Engineer: The target is the FAD-binding FR-type domain of NADH-cytochrome b5 reductase 1 from Lodderomyces elongisporus: DKFQKFPLISKTQVSHNSAIYRFGLPNPTDTLNLPIGQHISIGTIIDGKEVVRSYTPISLGDQQGHFDLLIKTYENGNISRHVAEKQVGDFVEIRGPKGFFTYT

The starting antibody Fv, numbered sequentially along its heavy (H:) and light (L:) chains, is: VH: EVQLQESGAELMKPGASVKISCKATGYNLIGYALEWIKQRPGHSLEWIGEIRPKSGKTYYNEKVKGKVTFTADASSNTAYMQLSSLTSEDSAVYYCARSSLRKSYWGQGTTLTVSS VL: DIELTQSPATLSVTPGDSVSLSCRASQSIDEDLHWYQQKSHESPRLLIKYIEMSLSGIPSRFSGSGSGTDFTLSINSVETEDFGVYFCQQSNNKPYTFGGGTKLDIK

Modelled complex:
Amino acid sequence: DKFQKFPLISKTQVSHNSAIYRFGLPNPTDTLNLPIGQHISIGTIIDGKEVVRSYTPISLGDQQGHFDLLIKTYENGNISRHVAEKQVGDFVEIRGPKGFFTYT
Amino acid sequence: EVQLQESGAELMKPGASVKISCKATGYNLIGYALEWIKQRPGHSLEWIGEIRPKSGKTYYNEKVKGKVTFTADASSNTAYMQLSSLTSEDSAVYYCARSSLRKSYWGQGTTLTVSS
Amino acid sequence: DIELTQSPATLSVTPGDSVSLSCRASQSIDEDLHWYQQKSHESPRLLIKYIEMSLSGIPSRFSGSGSGTDFTLSINSVETEDFGVYFCQQSNNKPYTFGGGTKLDIK
């Protein structure tokens, strides 16, 4: 329901303009609670203006400790370029629908 | 605390020009886009446009092209909207506003009255 | 310009009722739909961004839903402080545009 920061823990290039980005969850046993057919959103501020785009994780629902996004990077894609420029250890602001990830 | 403080109400004659200010406190104006919104009595909100002070880019609603100019002054942390060639259609409350991923901040509004 | 049509224009309710306010876009605006509340003599207050993202300090009784061209603001158990006008706004294409508003009245 709100944007939270998730660390990029790996990226794996799958084509010239597409990669799988792996983001860590706070605890290694955490799972992503994303209902089927739902998506998450990545947000940032570019030139002082917020930009937000939605993505559907490709990782399995029972995957522990992380979740994966397949992102195709477009020349004019603000969010896809923002994410592509991150290094492992950098944080990305991500939100899901209500119940996506409940910090307990 | 972030605040946007607009200049006071204006009473103007048709054909004149006016400059409305929006002073930011609690944050650096340069870092965020600032929007300007018009609301005539009994009407909905109308987006006038925005300024992105770091790059200097401005975007205007086509309906106000040639009537409105946005500027920003980093040293005073203040943004400005100038309206020219005033008509009665310009009588409205004008807001400056800034949003982030978590919060929205709006000025208190500046009432402009244009009457002959 | 993208037109946003809000309905109903006025909605009269008793505190404790649950209500839904509609906003329909003239073309797909993806997820770029936001909801504002404006009380008498006040600046608009942003309640929800990107269909369903509640801002800090917004009561949980407010929720948003929808996709594409059809969007809804729901208020579960209206309180007296909720009366006022509600606007939807799109930020998909410039110029950004607002709906005509739904006035939420007592009774």

Analyst: All structures and binding effects here are computed predictions, not measurements.

Engineer: What happens with proline in place of H:Leu101 and glutamine in place of L:Met53?

Analyst: The pair is expected to reduce affinity sharply. H:Leu101 rests against target Phe3, Gly43 and Glu93, with a backbone hydrogen bond to Glu50, while L:Met53 lies against target Phe3 and Arg95. The variant cannot be placed reliably, so lost hydrophobic packing is only a possible cause.

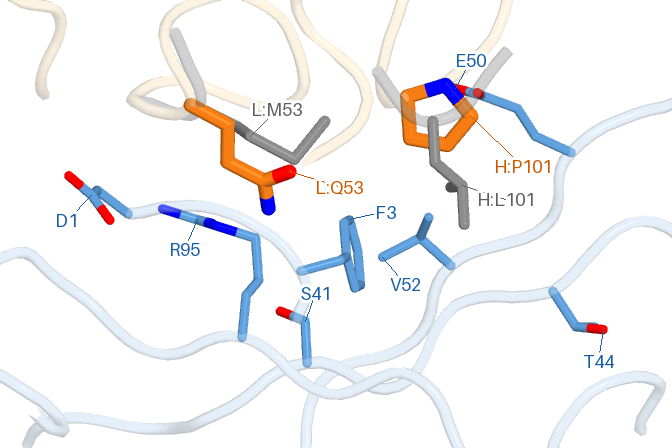
Proline at H:101 and glutamine at L:53, overlaid on the earlier pose near target Phe3 and Arg95, with old side chains gray, new ones orange and target residues blue. These views use one predicted model apiece and draw its polar contacts as dashes; the text goes by what most predictions agree on, which may be fewer bonds.

Engineer: And asparagine in place of H:Arg102, with methionine in place of L:Glu31?

Analyst: That is predicted to boost binding, making it the best design so far. Asparagine keeps the hydrogen bond to target Phe3's backbone and adds packing against Lys2 and Phe3. Methionine gives up glutamate's hydrogen bonds to target Ser54. Asparagine looks the likelier contributor, but neither substitution is isolated.

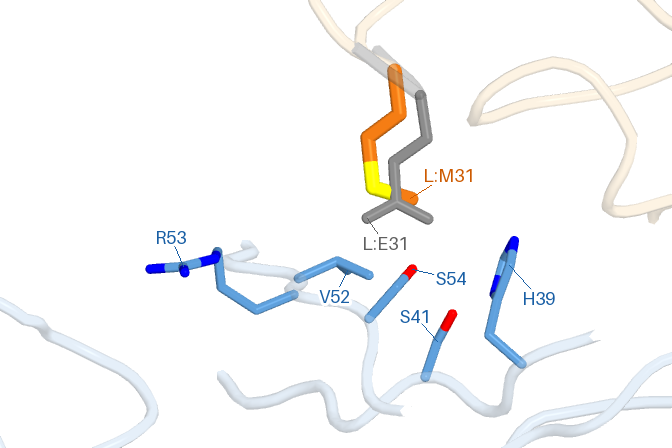
Methionine in place of L:Glu31, near target Ser41, Val52 and Ser54.

Engineer: From there, what about leucine in place of H:Tyr32 and methionine in place of H:Asn102?

Analyst: The predicted effect is strongly negative. H:Tyr32 only grazes target Gly48, whereas H:Asn102 bonds to target Phe3's backbone. Losing that amide may matter, though no dependable structure confirms it.

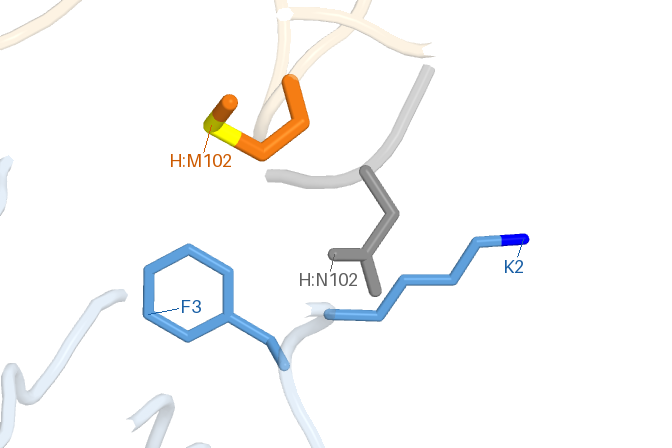
Methionine in place of H:Asn102, beside target Lys2 and Phe3.

Engineer: Proline in place of H:Gly31, and aspartate in place of H:Ser55?

Analyst: They are expected to hurt. H:31 stays marginal to the interface, but aspartate loses serine's hydrogen bond to target Asp47, perhaps because like charges repel. H:Arg52 gains a salt bridge to that Asp47 while losing its packing against target Lys49.

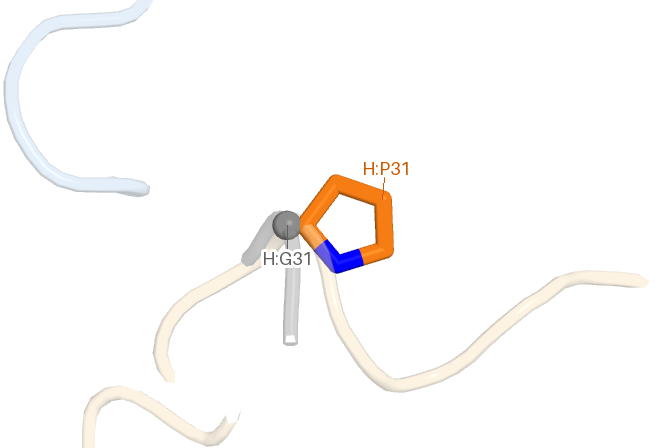
Proline in place of H:Gly31, with no target residue near enough to draw.

Engineer: How about aspartate in place of H:Ser100 and tryptophan in place of L:Tyr50?

Analyst: This variant is expected to enhance affinity, and both substitutions carry forward. The larger ring keeps tyrosine's contacts with target Glu50 and Val52 and also reaches Phe3. Aspartate, like serine, merely brushes target Ile45 and Glu50. Elsewhere, L:Glu52 gains a salt bridge to target Arg95, while H:Glu50 loses one to target Lys49.

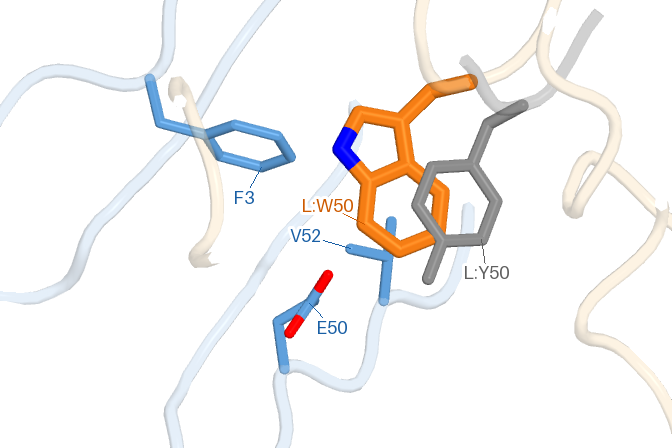
Tryptophan in place of L:Tyr50, with target Phe3, Glu50 and Val52.

Engineer: What if asparagine goes in place of both H:Arg52 and H:Asp100?

Analyst: That is predicted to be very harmful. Arginine's packing against target Asp47 and Lys49 gives way to a hydrogen bond to Asp47's backbone. H:Ser55 and H:Ser99 also lose their hydrogen bonds to the target, while contacts at H:100 stay faint.

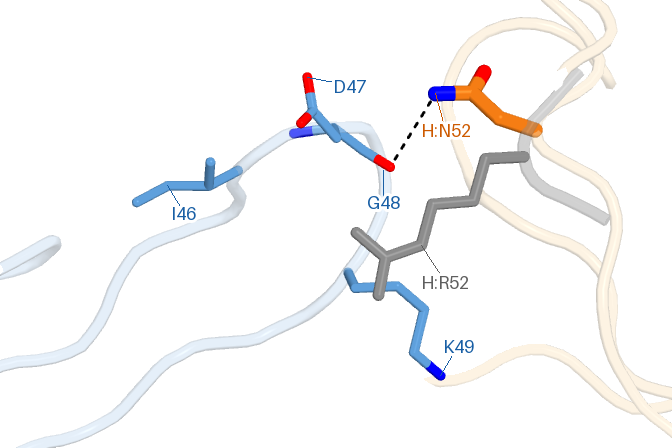
Asparagine in place of H:Arg52, near target Asp47 and Lys49.

Engineer: Lysine in place of H:Asp100, with asparagine in place of L:Lys49?

Analyst: These are predicted to diminish binding greatly. L:Lys49 forms a salt bridge with target Glu50, which neutral asparagine cannot do. That explanation is an inference, since the variant's placement is uncertain.

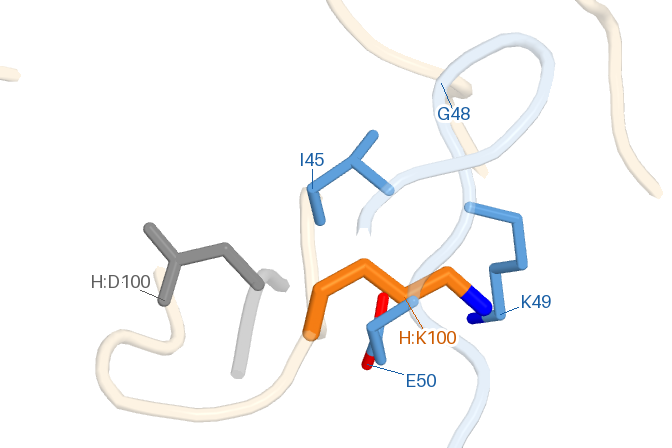
Lysine in place of H:Asp100, overlaid on the earlier pose near target Ile45 and Glu50.

Engineer: And leucine in place of H:Lys57, plus glutamate in place of L:Met53?

Analyst: They are expected to hurt badly. H:Lys57 hardly meets target Asp47, but L:Met53 sits against target Phe3 and Arg95. A charge may suit that aromatic neighbor poorly despite the nearby arginine, although there is no trustworthy pose to check.

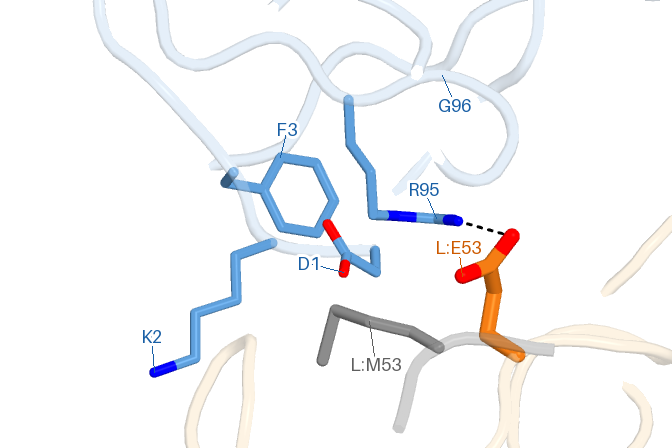
Glutamate in place of L:Met53, near target Phe3 and Arg95.

Engineer: What about histidine in place of H:Ser99, and glutamate back in place of L:Met31?

Analyst: The predicted effect is positive, and this becomes the best design so far. Where methionine only packed, glutamate hydrogen-bonds to target Ser41 and Ser54, whose hydroxyls suit a carboxylate, and still touches Val52. Histidine loses serine's bond to target Glu50, while H:Tyr32 settles against target Ile45. The credit cannot be divided.

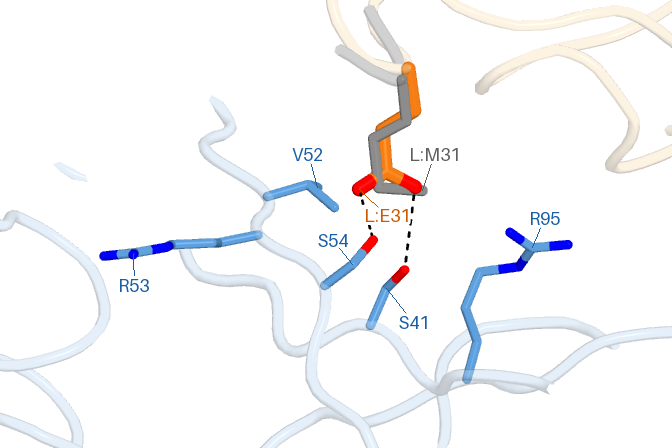
Glutamate in place of L:Met31, with target Ser41, Val52 and Ser54.

Engineer: Lysine in place of H:Arg52, and tyrosine in place of H:Lys54?

Analyst: The pair is expected to reduce affinity. Lysine retains arginine's contact with target Asp47 but not with Lys49, and H:Ser55 loses its hydrogen bond, suggesting that charge alone is insufficient. At H:54, a glancing contact with target Asp47 fades.

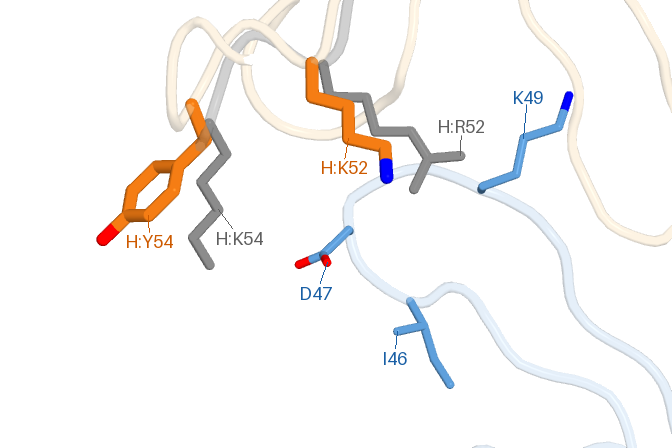
Lysine at H:52 and tyrosine at H:54, near target Asp47 and Lys49.

Engineer: How does leucine in place of H:Thr58 fare with glycine in place of L:Glu52?

Analyst: They are predicted to be harmless but no improvement, so neither is kept. H:58 has no lasting target contact either way. Glycine removes the salt bridge to target Arg95, which may be dispensable or offset by a new backbone hydrogen bond between H:Ser55 and target Asp47.

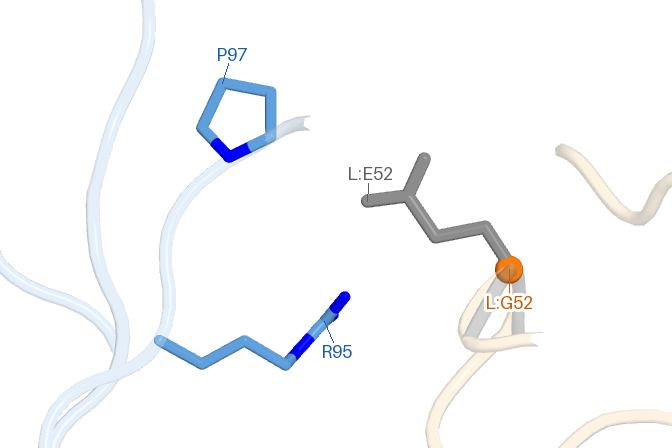
Glycine in place of L:Glu52, near target Arg95 and Pro97.

Engineer: Asparagine in place of H:Ser55, with isoleucine in place of H:Asn102?

Analyst: That is predicted to diminish binding sharply. Both positions lose hydrogen bonds, H:55 to target Asp47 and H:102 to target Phe3's backbone. Isoleucine still leans on Phe3, but its side chain has no polar group to offer.

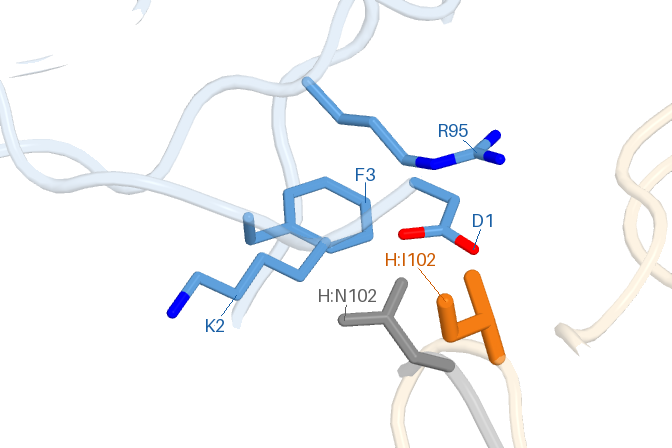
Isoleucine in place of H:Asn102 near target Lys2 and Phe3, with the old binder overlaid on the new pose.

Engineer: What about glutamine in place of H:Arg52 and phenylalanine in place of H:Leu101?

Analyst: The predicted effect is strongly negative. Phenylalanine adds target Ile45 and Val52 to leucine's contacts, but glutamine lacks arginine's contact with target Lys49, and H:Ser55 again loses its bond. Those losses may outweigh the extra packing, or the ring may fit poorly.

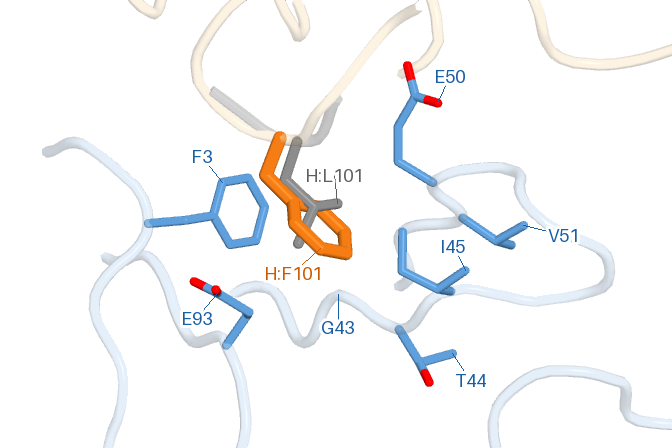
Phenylalanine in place of H:Leu101, among target Phe3, Gly43, Ile45 and Glu93.

Engineer: Arginine in place of H:Asp100, and tyrosine in place of L:Trp50?

Analyst: Together they are expected to hurt greatly. Arginine gains packing against target Ile45 and a salt bridge to Glu93, yet tyrosine, while hydrogen-bonding to target Glu50, no longer reaches Phe3. L:Glu31 also loses its bond to target Ser41, and L:Glu52 its salt bridge.

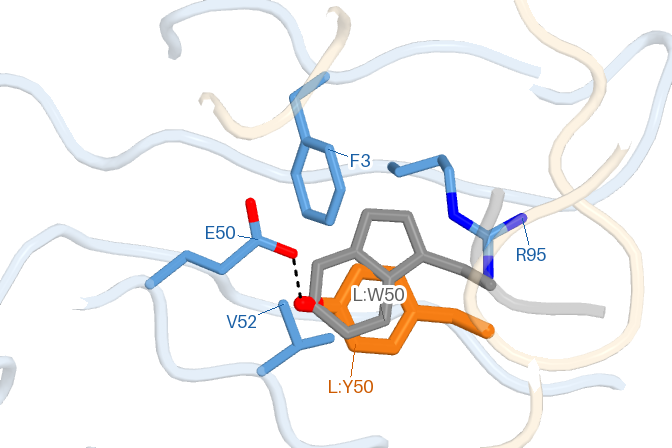
Tyrosine in place of L:Trp50, near target Phe3, Glu50 and Val52.

Engineer: And tyrosine in place of L:Trp50 with alanine in place of H:Ser55?

Analyst: This is predicted to be harmful too, though less so. Alanine touches target Asp47 without serine's hydrogen bond, and tyrosine again misses target Phe3. The recurring loss suggests that tryptophan's reach matters, although it never changes alone.

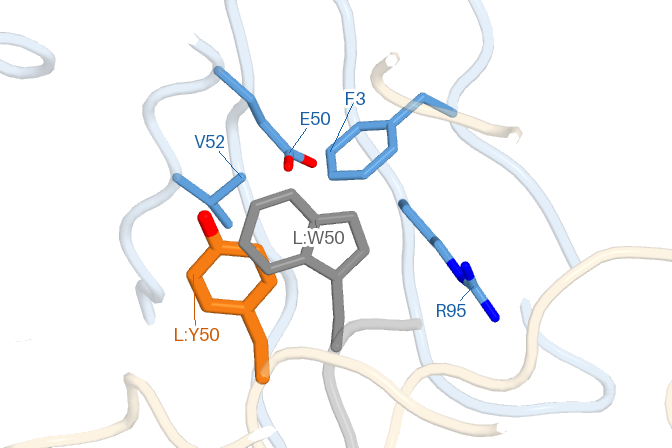
Tyrosine in place of L:Trp50, with target Phe3, Val52 and Arg95.

Engineer: Valine in place of H:Leu101, plus tyrosine in place of L:Lys49?

Analyst: They are expected to reduce affinity severely. No reliable pose emerges, but shorter valine may underfill leucine's site by target Phe3 and Gly43, and tyrosine cannot replace the salt bridge to target Glu50.

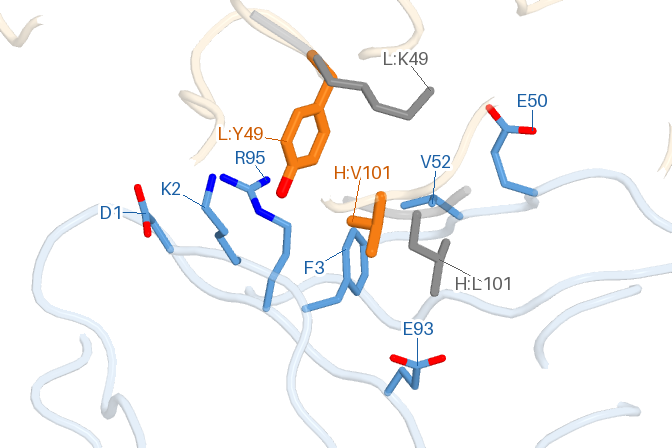
Valine at H:101 and tyrosine at L:49, overlaid on the earlier pose near target Phe3 and Glu50.

Engineer: What about arginine in place of H:Lys57 and asparagine in place of L:Trp50?

Analyst: That is predicted to be very harmful. Asparagine keeps target Val52 but loses Phe3 and Glu50, while arginine gives up only a faint contact with target Asp47. The missing aromatic surface is the likelier cause.

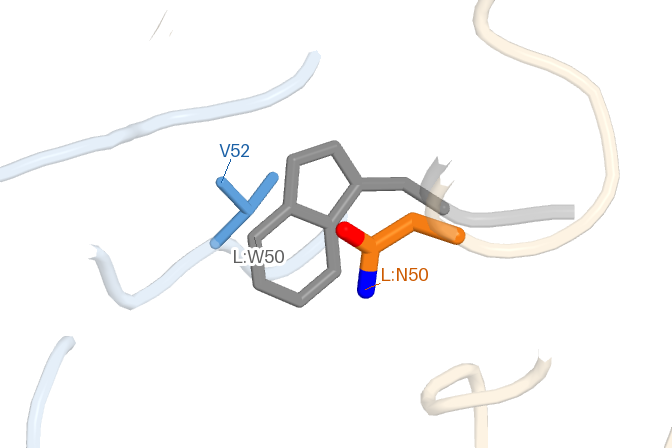
Asparagine in place of L:Trp50 near target Val52, with the old binder overlaid on the new pose.

Engineer: Which design is best overall?

Analyst: The one with H:His99, H:Asp100, H:Asn102 and L:Trp50, and with L:Glu31 restored. It is predicted to bind far better than the start: VH: EVQLQESGAELMKPGASVKISCKATGYNLIGYALEWIKQRPGHSLEWIGEIRPKSGKTYYNEKVKGKVTFTADASSNTAYMQLSSLTSEDSAVYYCARHDLNKSYWGQGTTLTVSS VL: DIELTQSPATLSVTPGDSVSLSCRASQSIDEDLHWYQQKSHESPRLLIKWIEMSLSGIPSRFSGSGSGTDFTLSINSVETEDFGVYFCQQSNNKPYTFGGGTKLDIK

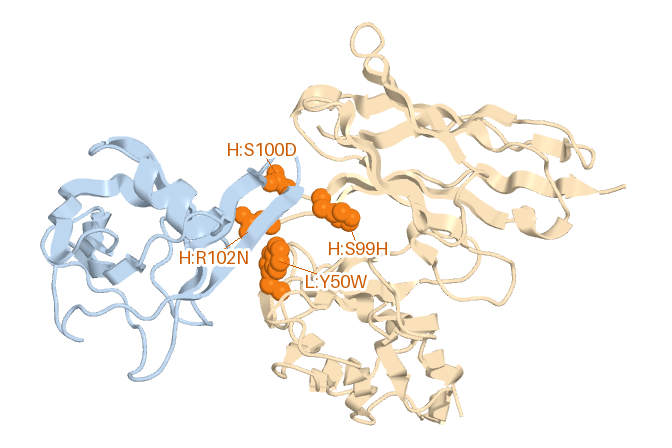
The final complex, with the target pale blue, the binder pale orange and side chains differing from the start as orange spheres.

Engineer: What does this target want from a binder?

Analyst: The predictions favor hydrophobic packing around target Phe3, from leucine at H:101 and tryptophan at L:50, with asparagine at H:102 bonding to its backbone and methionine at L:53 against target Arg95. They favor arginine at H:52 and serine at H:55 beside target Asp47, glutamate at L:31 for target Ser41 and Ser54, and lysine at L:49 opposite target Glu50. H:Glu35 and L:Tyr96 meet target Lys49, though neither is varied.

Because the substitutions come in pairs, each preference is an inference. The predictions argue against shrinking L:Trp50, replacing H:Leu101 or H:Arg52, neutralizing L:Lys49, or giving up the hydrogen bonds at H:55 and H:102, even when new contacts appear elsewhere.